The target is a luciferase-like domain-containing protein from Mycobacteriaceae, shown here as a single chain that may be only one domain of the full protein. The binder is a minibinder of 81 residues. Every structure and every verdict on binding below is computed; nothing has been measured.

Target sequence: MSPELLRLSEQHITGSGETVLGPFAPAGGGQSYIDVARDLGASYFDIGDAWNAATPTQQLAANQHVLDIAISNRDTIRLSVPYYEIRPDTFTGAELRYIQEHGYRRIDDTTFVPQN

Starting binder sequence: NQGDDDEDGDSIPAMRRALLRQTREQLRKAGSGEAFRKAAREAIEDARRFIELAGLAPDVEISREIIEEVEQVIAEEAAAQ

Predicted structure:
Amino acid sequence: MSPELLRLSEQHITGSGETVLGPFAPAGGGQSYIDVARDLGASYFDIGDAWNAATPTQQLAANQHVLDIAISNRDTIRLSVPYYEIRPDTFTGAELRYIQEHGYRRIDDTTFVPQN
Amino acid sequence: NQGDDDEDGDSIPAMRRALLRQTREQLRKAGSGEAFRKAAREAIEDARRFIELAGLAPDVEISREIIEEVEQVIAEEAAAQ
Repeated sequence: MSPELLRLSEQHITGSGETVLGPFAPAGGGQSYIDVARDLGASYFDIGDAWNAATPTQQLAANQHVLDIAISNRDTIRLSVPYYEIRPDTFTGAELRYIQEHGYRRIDDTTFVPQN
Repeated sequence: NQGDDDEDGDSIPAMRRALLRQTREQLRKAGSGEAFRKAAREAIEDARRFIELAGLAPDVEISREIIEEVEQVIAEEAAAQ
């Protein structure tokens, strides 16, 4: 991943201990995961206009970088929608599998925590 | 910042389709000769990276299909030169 893309991916990482995942445009018309993150003061992935210039592989890599930092910091993972509204064949679905492979467990409909 | 012409823009199948579109564009931009061959090698490496980041094992059927699709795009673009 290029240094510029790395920098852009990190721009919304806070020290709050929380990271928000979820759909950008939820089917029910609710808040994007970005809006939820901002309301909470939580970390979130957004590279702005660079998203449209990035290849699919660069998009996935930049997003996983944020997720890896969240895991490393042992952040609480919040969902902007309940887990059962997330389809397995989506970006967010893959992220939920990834954090569970890295020791996270679900404690309610919208919350995952490191298990350790 | 997604959901352009494809309303399921954050799905793995939609990103697989976007990968193929982007591969074709990069090959056309590269032109011909060594630049094309370099772009083709990079497209295969990029597809392998995509497979990894999507959480797919490299030797399962869907992963092989993605590689074969990228190879087909390369062949089509080579023939169009």

The site on the target is a mostly greasy patch with polar edges. Its helical part includes Pro56, Thr57, Leu60, Ala61, Gln64 and Phe91, and the loops beside it supply Thr55 and Asp89. In the starting model, two binder helices and the loop ahead of them cover this patch. From the first binder helix, Met15 lies against the target's Pro56, Gln59, Leu60 and Phe91, and Gln22 sits against Thr55 and Pro56. From the second, Phe50 covers Pro56 and Leu60, Leu53 reaches Leu60, Ala61 and Gln64, and the binder's Asp46 hydrogen-bonds to Thr57. In the loop, the binder's Asp10 pairs backbone to backbone with Phe91, and Ile12, at the start of the first helix, does the same with Asp89. The binder's first two residues, Asn1 and Gln2, touch a separate area around the target's Trp51. Each design below is compared with the parent sequence, meaning the best one found up to that point.

The first design carries the mutation L53I, in the second binder helix. In the L53I variant, the predicted bond with the target is weaker than in the parent sequence, which stays unchanged. Ile53 keeps all three of Leu53's neighbors, the target's Leu60, Ala61 and Gln64. Elsewhere, the binder's Asp10 gains hydrogen bonds to Thr92 while Arg49 loses its contact with Thr57. These contacts do not explain the loss; the branched shape of isoleucine may fit this spot less well.

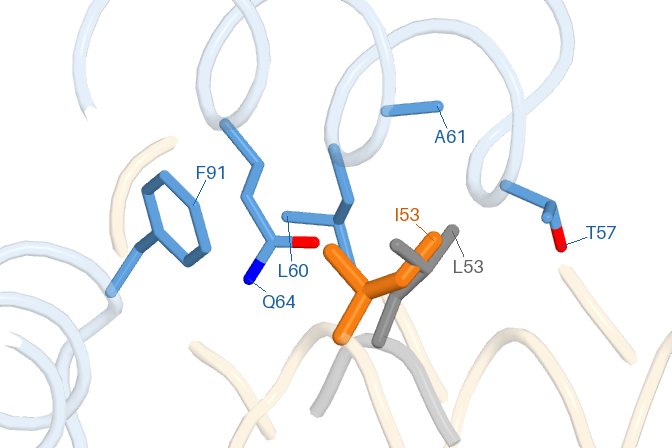
Close-up of L53I, with the old side chain in gray, the new one in orange and target residues Thr57, Leu60, Ala61, Gln64 and Phe91 in blue. Only one of the repeated predictions is pictured each time, with dashes for its possible hydrogen bonds; the description keeps to bonds found in a majority of the models.

The next design places a polar side chain at the same position. Annotation // L53Q // probably a much worse binder, by prediction. The parent sequence keeps Leu53. Where leucine rests on Leu60, Ala61 and Gln64 of the target, the glutamine variant gives no placement that the model trusts. A likely reason is that an amide is poorly suited to a contact made largely with greasy side chains.

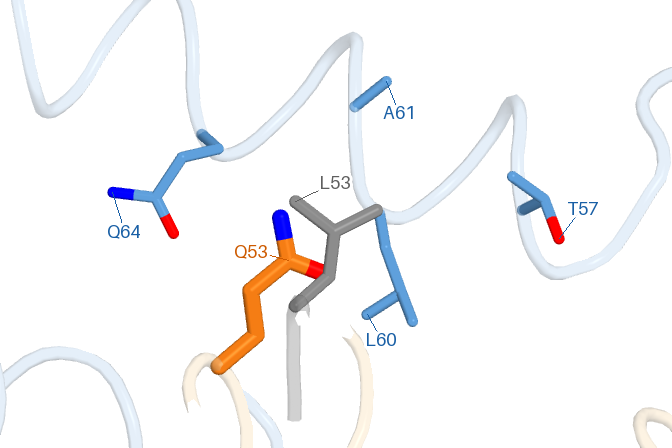
Close-up of L53Q, with target residues Thr57, Leu60, Ala61 and Gln64.

Q22S shortens a polar side chain on the first binder helix. In the model, Q22S renders the binder stickier toward the target, and the mutation is carried forward into the parent sequence. Gln22 lies against the target's Thr55 and Pro56, whereas Ser22 only grazes them. The gain therefore comes with less contact, not more, and the contacts do not explain it. At most, they suggest that a long polar chain is not needed beside this proline.

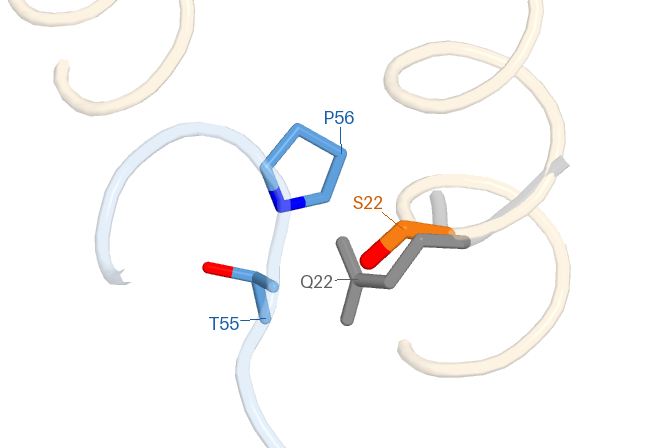
Close-up of Q22S, with target residues Thr55 and Pro56.

L53F returns to the second helix with a larger, aromatic side chain. If one had to sum up L53F in a word, the prediction would be worse, and by a large margin. Leu53 stays. The leucine's contacts with Leu60, Ala61 and Gln64 are not replaced by any dependable arrangement. Phenylalanine is as greasy as this place seems to ask for, so its bulk is the more probable problem.

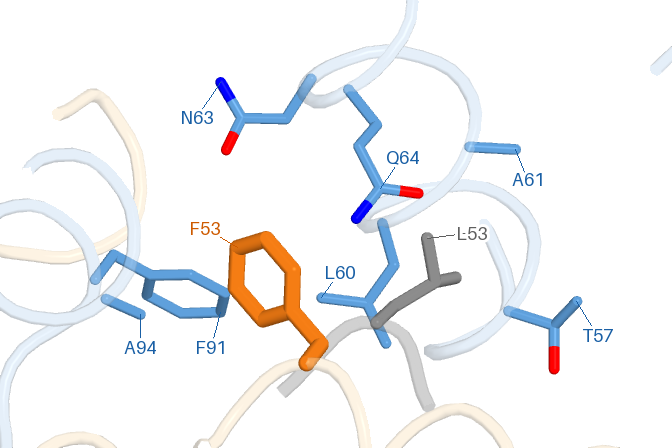
Close-up of L53F, with target residues Thr57, Leu60, Ala61, Asn63, Gln64, Phe91 and Ala94.

A18Q lengthens a small side chain on the first helix. Predicted effect on affinity, A18Q: detrimental. The parent sequence keeps Ala18, which lightly touches the target's Pro56. Gln18 touches Pro56 just as lightly and adds a faint contact with Gln59, but no hydrogen bond appears. One plausible reading is that a longer polar chain beside a proline costs something and earns little in return.

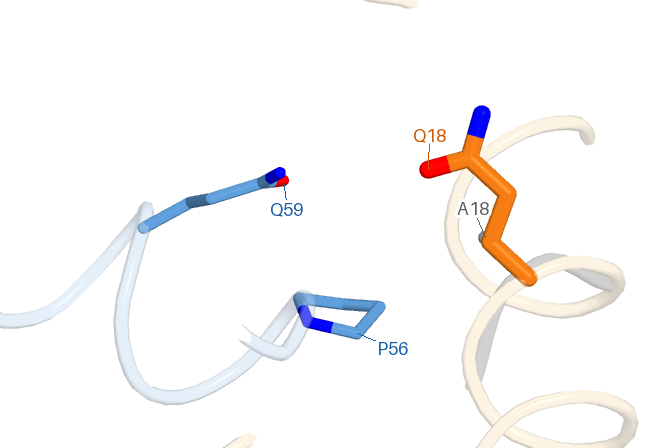
Close-up of A18Q, with target residues Pro56 and Gln59.

R49E reverses a charge on the second binder helix. In the R49E variant, the predicted bond with the target is about as strong as in the parent sequence, which is left as it was. Arg49 rests against the target's Thr57, and Glu49 does the same. Since threonine is uncharged, the sign of the charge facing it probably matters little.

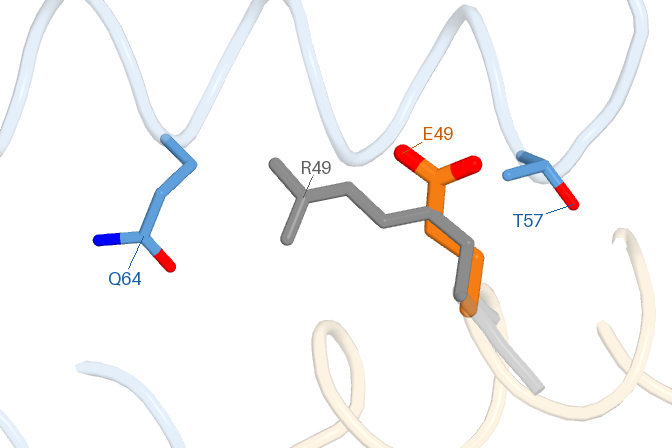
Close-up of R49E, with target residues Thr57 and Gln64.

F50D puts a charged side chain in place of an aromatic one, one helical turn from the binder's Asp46. Annotation // F50D // probably a far worse binder, as modelled. Phe50 is retained. It covers the target's Pro56 and Leu60, and with aspartate there the model no longer settles on a reliable pose. The likely reason is simple: a negative charge is a poor partner for a proline and a leucine.

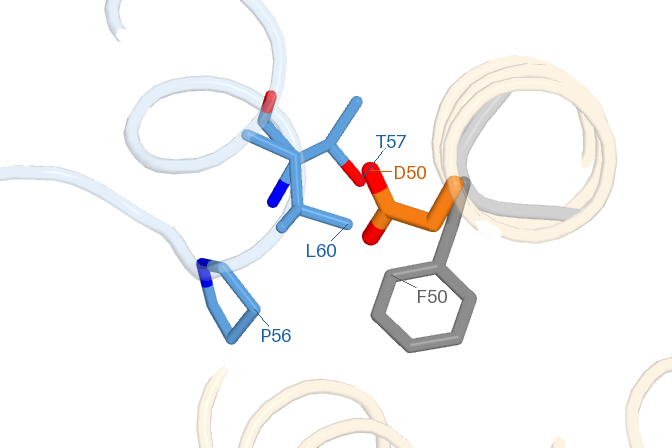
Close-up of F50D, the variant laid onto the earlier design's pose, with target residues Pro56, Thr57 and Leu60.

L53G strips the side chain from position 53 altogether. The computed outcome is that L53G renders the binder far less sticky toward the target, so Leu53 is kept. The leucine's contacts with Leu60, Ala61 and Gln64 have no successor, and no trustworthy pose emerges. Glycine has no side chain to fill the space, and its flexibility may also loosen the helix.

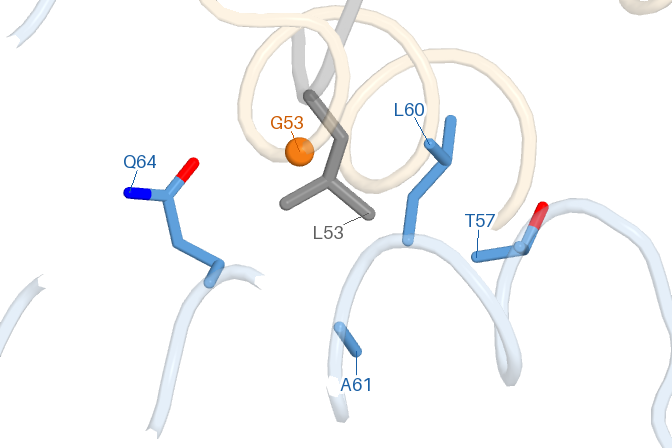
Close-up of L53G, with target residues Thr57, Leu60, Ala61 and Gln64.

E7L swaps an acidic residue for a greasy one in the binder's leading loop. If one had to sum up E7L in a word, the prediction would be neutral, and the parent sequence does not change. Glu7 makes only a marginal contact with the target's Arg87. Leu7 rests instead on the target's Ala25. A weak contact between opposite charges is thus exchanged for a small greasy one, and the two may roughly cancel.

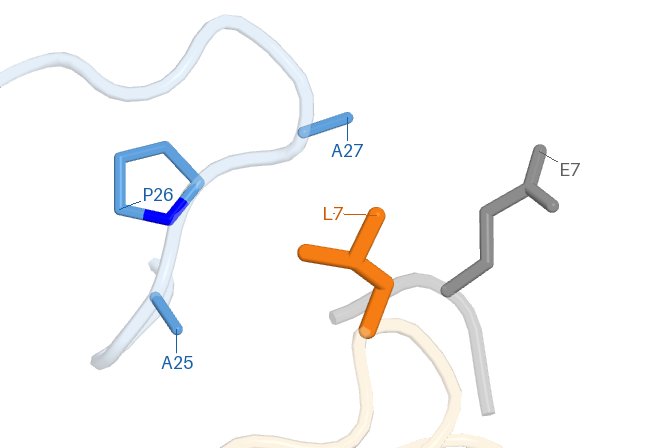
Close-up of E7L, the old binder laid onto the new pose, with target residues Ala25, Pro26 and Ala27.

P58K introduces a positive charge in the loop after the second helix. Predicted effect on affinity, P58K: beneficial. The mutation joins Q22S in the parent sequence. Pro58 has no lasting contact with the target, while Lys58 forms a salt bridge with the target's Glu101. The attraction between opposite charges, at a position that previously contributed no contact, is a reasonable explanation for the gain.

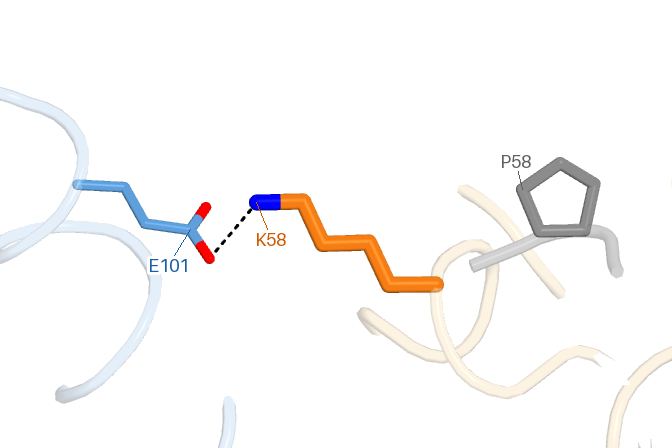
Close-up of P58K, the old binder laid onto the new pose, with target residue Glu101.

D10F replaces an acidic loop residue with an aromatic one. In the D10F variant, the predicted bond with the target is weaker than in the parent sequence, which keeps Asp10. That aspartate pairs backbone to backbone with the target's Phe91 and hydrogen-bonds to Thr92, both to its backbone and to its side chain. Phe10 only lies against Phe91, although the binder's Met15 picks up Gln59. The greasy contact probably does not repay the lost hydrogen bonds.

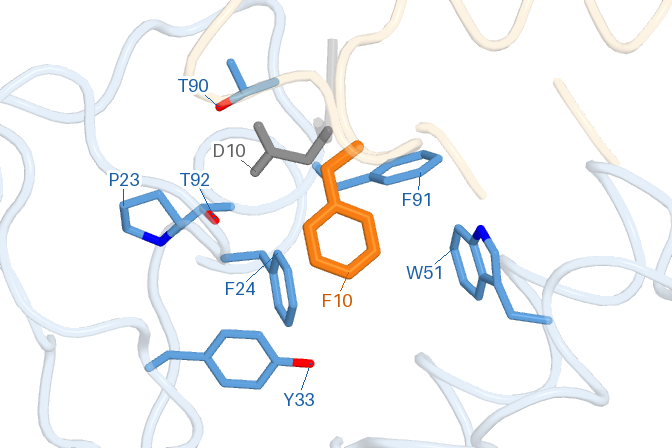
Close-up of D10F, with target residues Pro23, Phe24, Tyr33, Trp51, Thr90, Phe91 and Thr92.

R49E is then tried again, now in a parent sequence that also contains Lys58. Annotation // R49E // probably a neutral change, by prediction. Arg49 stays. Both side chains again rest on the target's Thr57, and the only other difference is that the binder's Asp10 loses its hydrogen bond to the backbone of Thr92. The same verdict in a second background supports the inference that charge at this position counts for little.

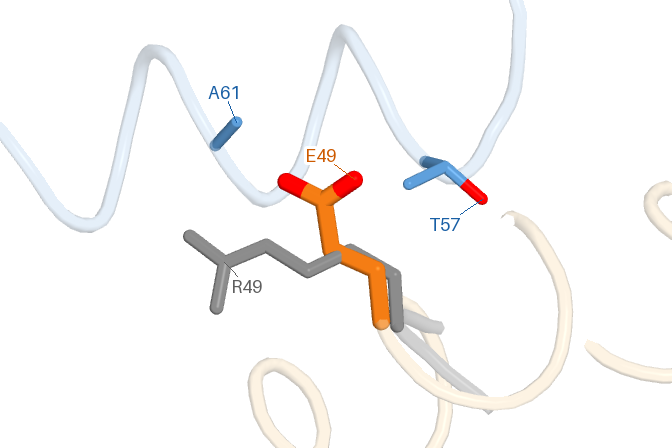
Close-up of R49E in the later parent sequence, with target residues Thr57 and Ala61.

L19Y puts an aromatic ring with a hydroxyl group on the first helix. In the model, L19Y renders the binder no more or less sticky toward the target, and Leu19 remains. The leucine only brushes the target's Pro56 and Thr57, whereas Tyr19 sits firmly against Pro56. Aromatic rings and prolines generally go well together, yet the extra contact here brings no predicted gain, and the contacts do not say why.

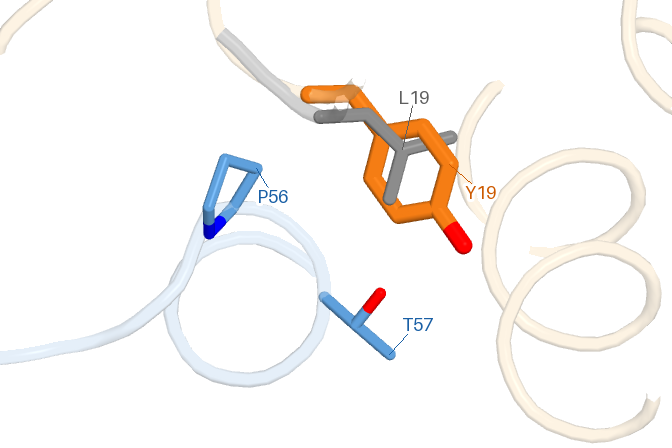
Close-up of L19Y, with target residues Pro56 and Thr57.

F50T tests a small polar side chain where Phe50 sits. If one had to sum up F50T in a word, the prediction would be worse, and severely so. Phe50 is kept. Its cover over the target's Pro56 and Leu60 gives way to a hydrogen bond with Thr57. The binder's Asn1 and Asp4 gain contacts around Thr90, Phe91 and Thr92, but its Asp10 loses hydrogen bonds to Phe91 and Thr92, and its Asp46 loses one to Thr57. Threonine is probably too small and too polar to replace the ring.

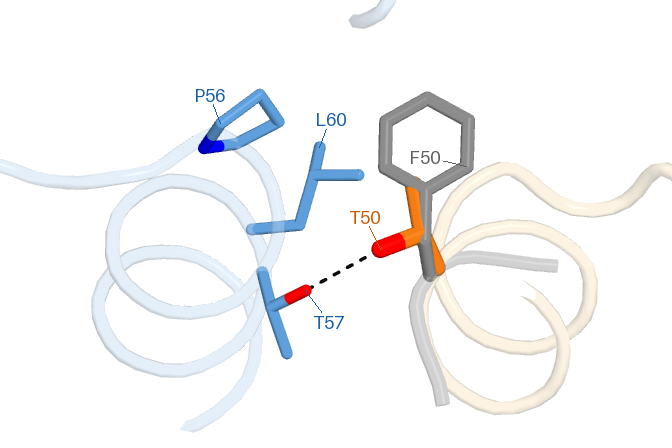
Close-up of F50T, with target residues Pro56, Thr57 and Leu60.

A43Q changes a residue of the second helix that has no lasting contact with the target. Predicted effect on affinity, A43Q: beneficial. It is carried forward alongside Q22S and P58K. Gln43 makes no lasting contact either, so nothing at the interface accounts for the gain. An indirect effect within the binder is possible, but the model's contacts offer no evidence for one.

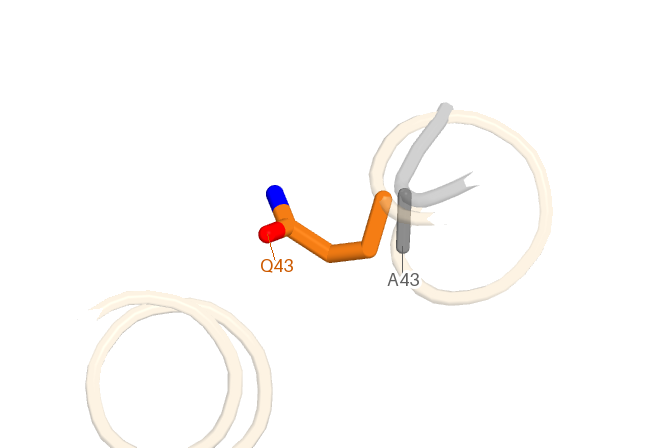
Close-up of A43Q, where no target residue is close enough to be drawn.

I12N exchanges a greasy residue at the start of the first helix for a polar one. In the I12N variant, the predicted bond with the target is weaker than in the parent sequence, so Ile12 stays. Ile12 pairs backbone to backbone with the target's Asp89 and lies against Asp89 and Thr90. Asn12 keeps none of this, and the whole pose shifts. The binder's Asn1 gains contacts with Asn63, Thr92 and Glu95, while Asp10, Met15 and Asp46 each lose one. Loss of the greasy side chain may be what frees the binder to move.

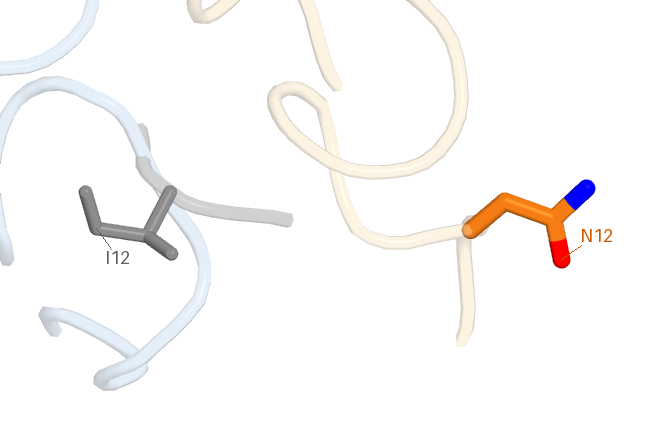
Close-up of I12N, the old binder laid onto the new pose, where no target residue is close enough to be drawn.

R49L removes the charge from position 49. Annotation // R49L // probably a neutral change, as computed. Arg49 is retained. In this parent sequence it only skims the target's Thr57 and Ala61, while Leu49 settles against Thr57. The closer contact earns nothing in the prediction, which fits a position at the edge of the interface that tolerates positive, negative and greasy side chains alike.

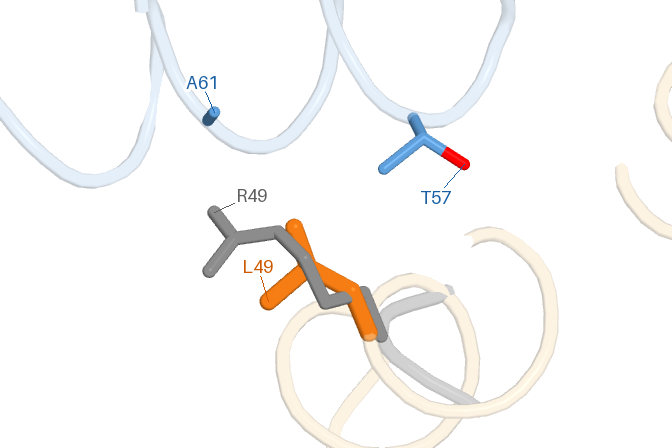
Close-up of R49L, with target residues Thr57 and Ala61.

The overall best design is therefore the starting binder with Q22S + P58K + A43Q, and it is predicted to bind far better than the start.

Final binder sequence: NQGDDDEDGDSIPAMRRALLRSTREQLRKAGSGEAFRKAAREQIEDARRFIELAGLAKDVEISREIIEEVEQVIAEEAAAQ

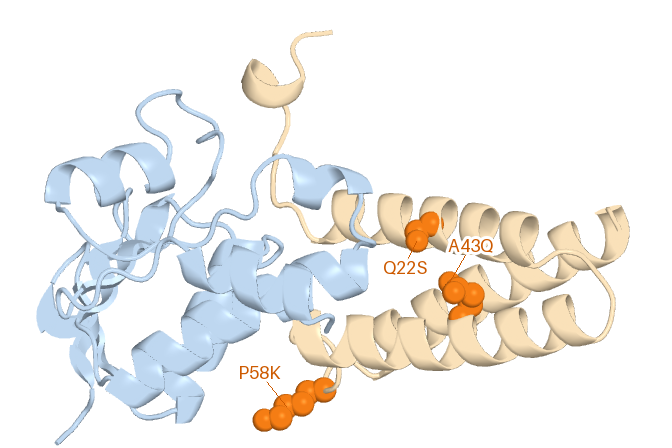
The whole final complex, with the target in pale blue, the binder in pale orange and the side chains that differ from the start as orange spheres.

What the predictions favor for this target is a greasy center held in place by hydrogen bonds around it. Position 53 of the binder wants leucine, against the target's Leu60, Ala61 and Gln64: isoleucine is predicted to be worse, and glutamine, phenylalanine and glycine far worse. Position 50 wants a large greasy side chain over Pro56 and Leu60. Phenylalanine serves there, and both aspartate and threonine are to be avoided, though no other greasy residue has been tried.

Along the loop, Asp10 is best kept for its hydrogen bonds to Phe91 and Thr92, and Ile12 for its hold on Asp89 and Thr90. The binder's Asp46, bonded to Thr57, and Asp8, which forms a salt bridge with Arg87 in the final model, look useful but are never mutated. A lysine at position 58, facing Glu101, is the clearest case of an added contact that accompanies a predicted gain.

Beside Pro56, on the first helix, serine is favored over glutamine at position 22, and alanine over glutamine at position 18, so long polar chains look like a poor choice there. Positions 7, 19 and 49 accept the changes tried with little predicted effect, which makes them poor places to look for large gains. The benefit of glutamine at position 43 remains unexplained, a reminder that contacts alone do not account for every prediction.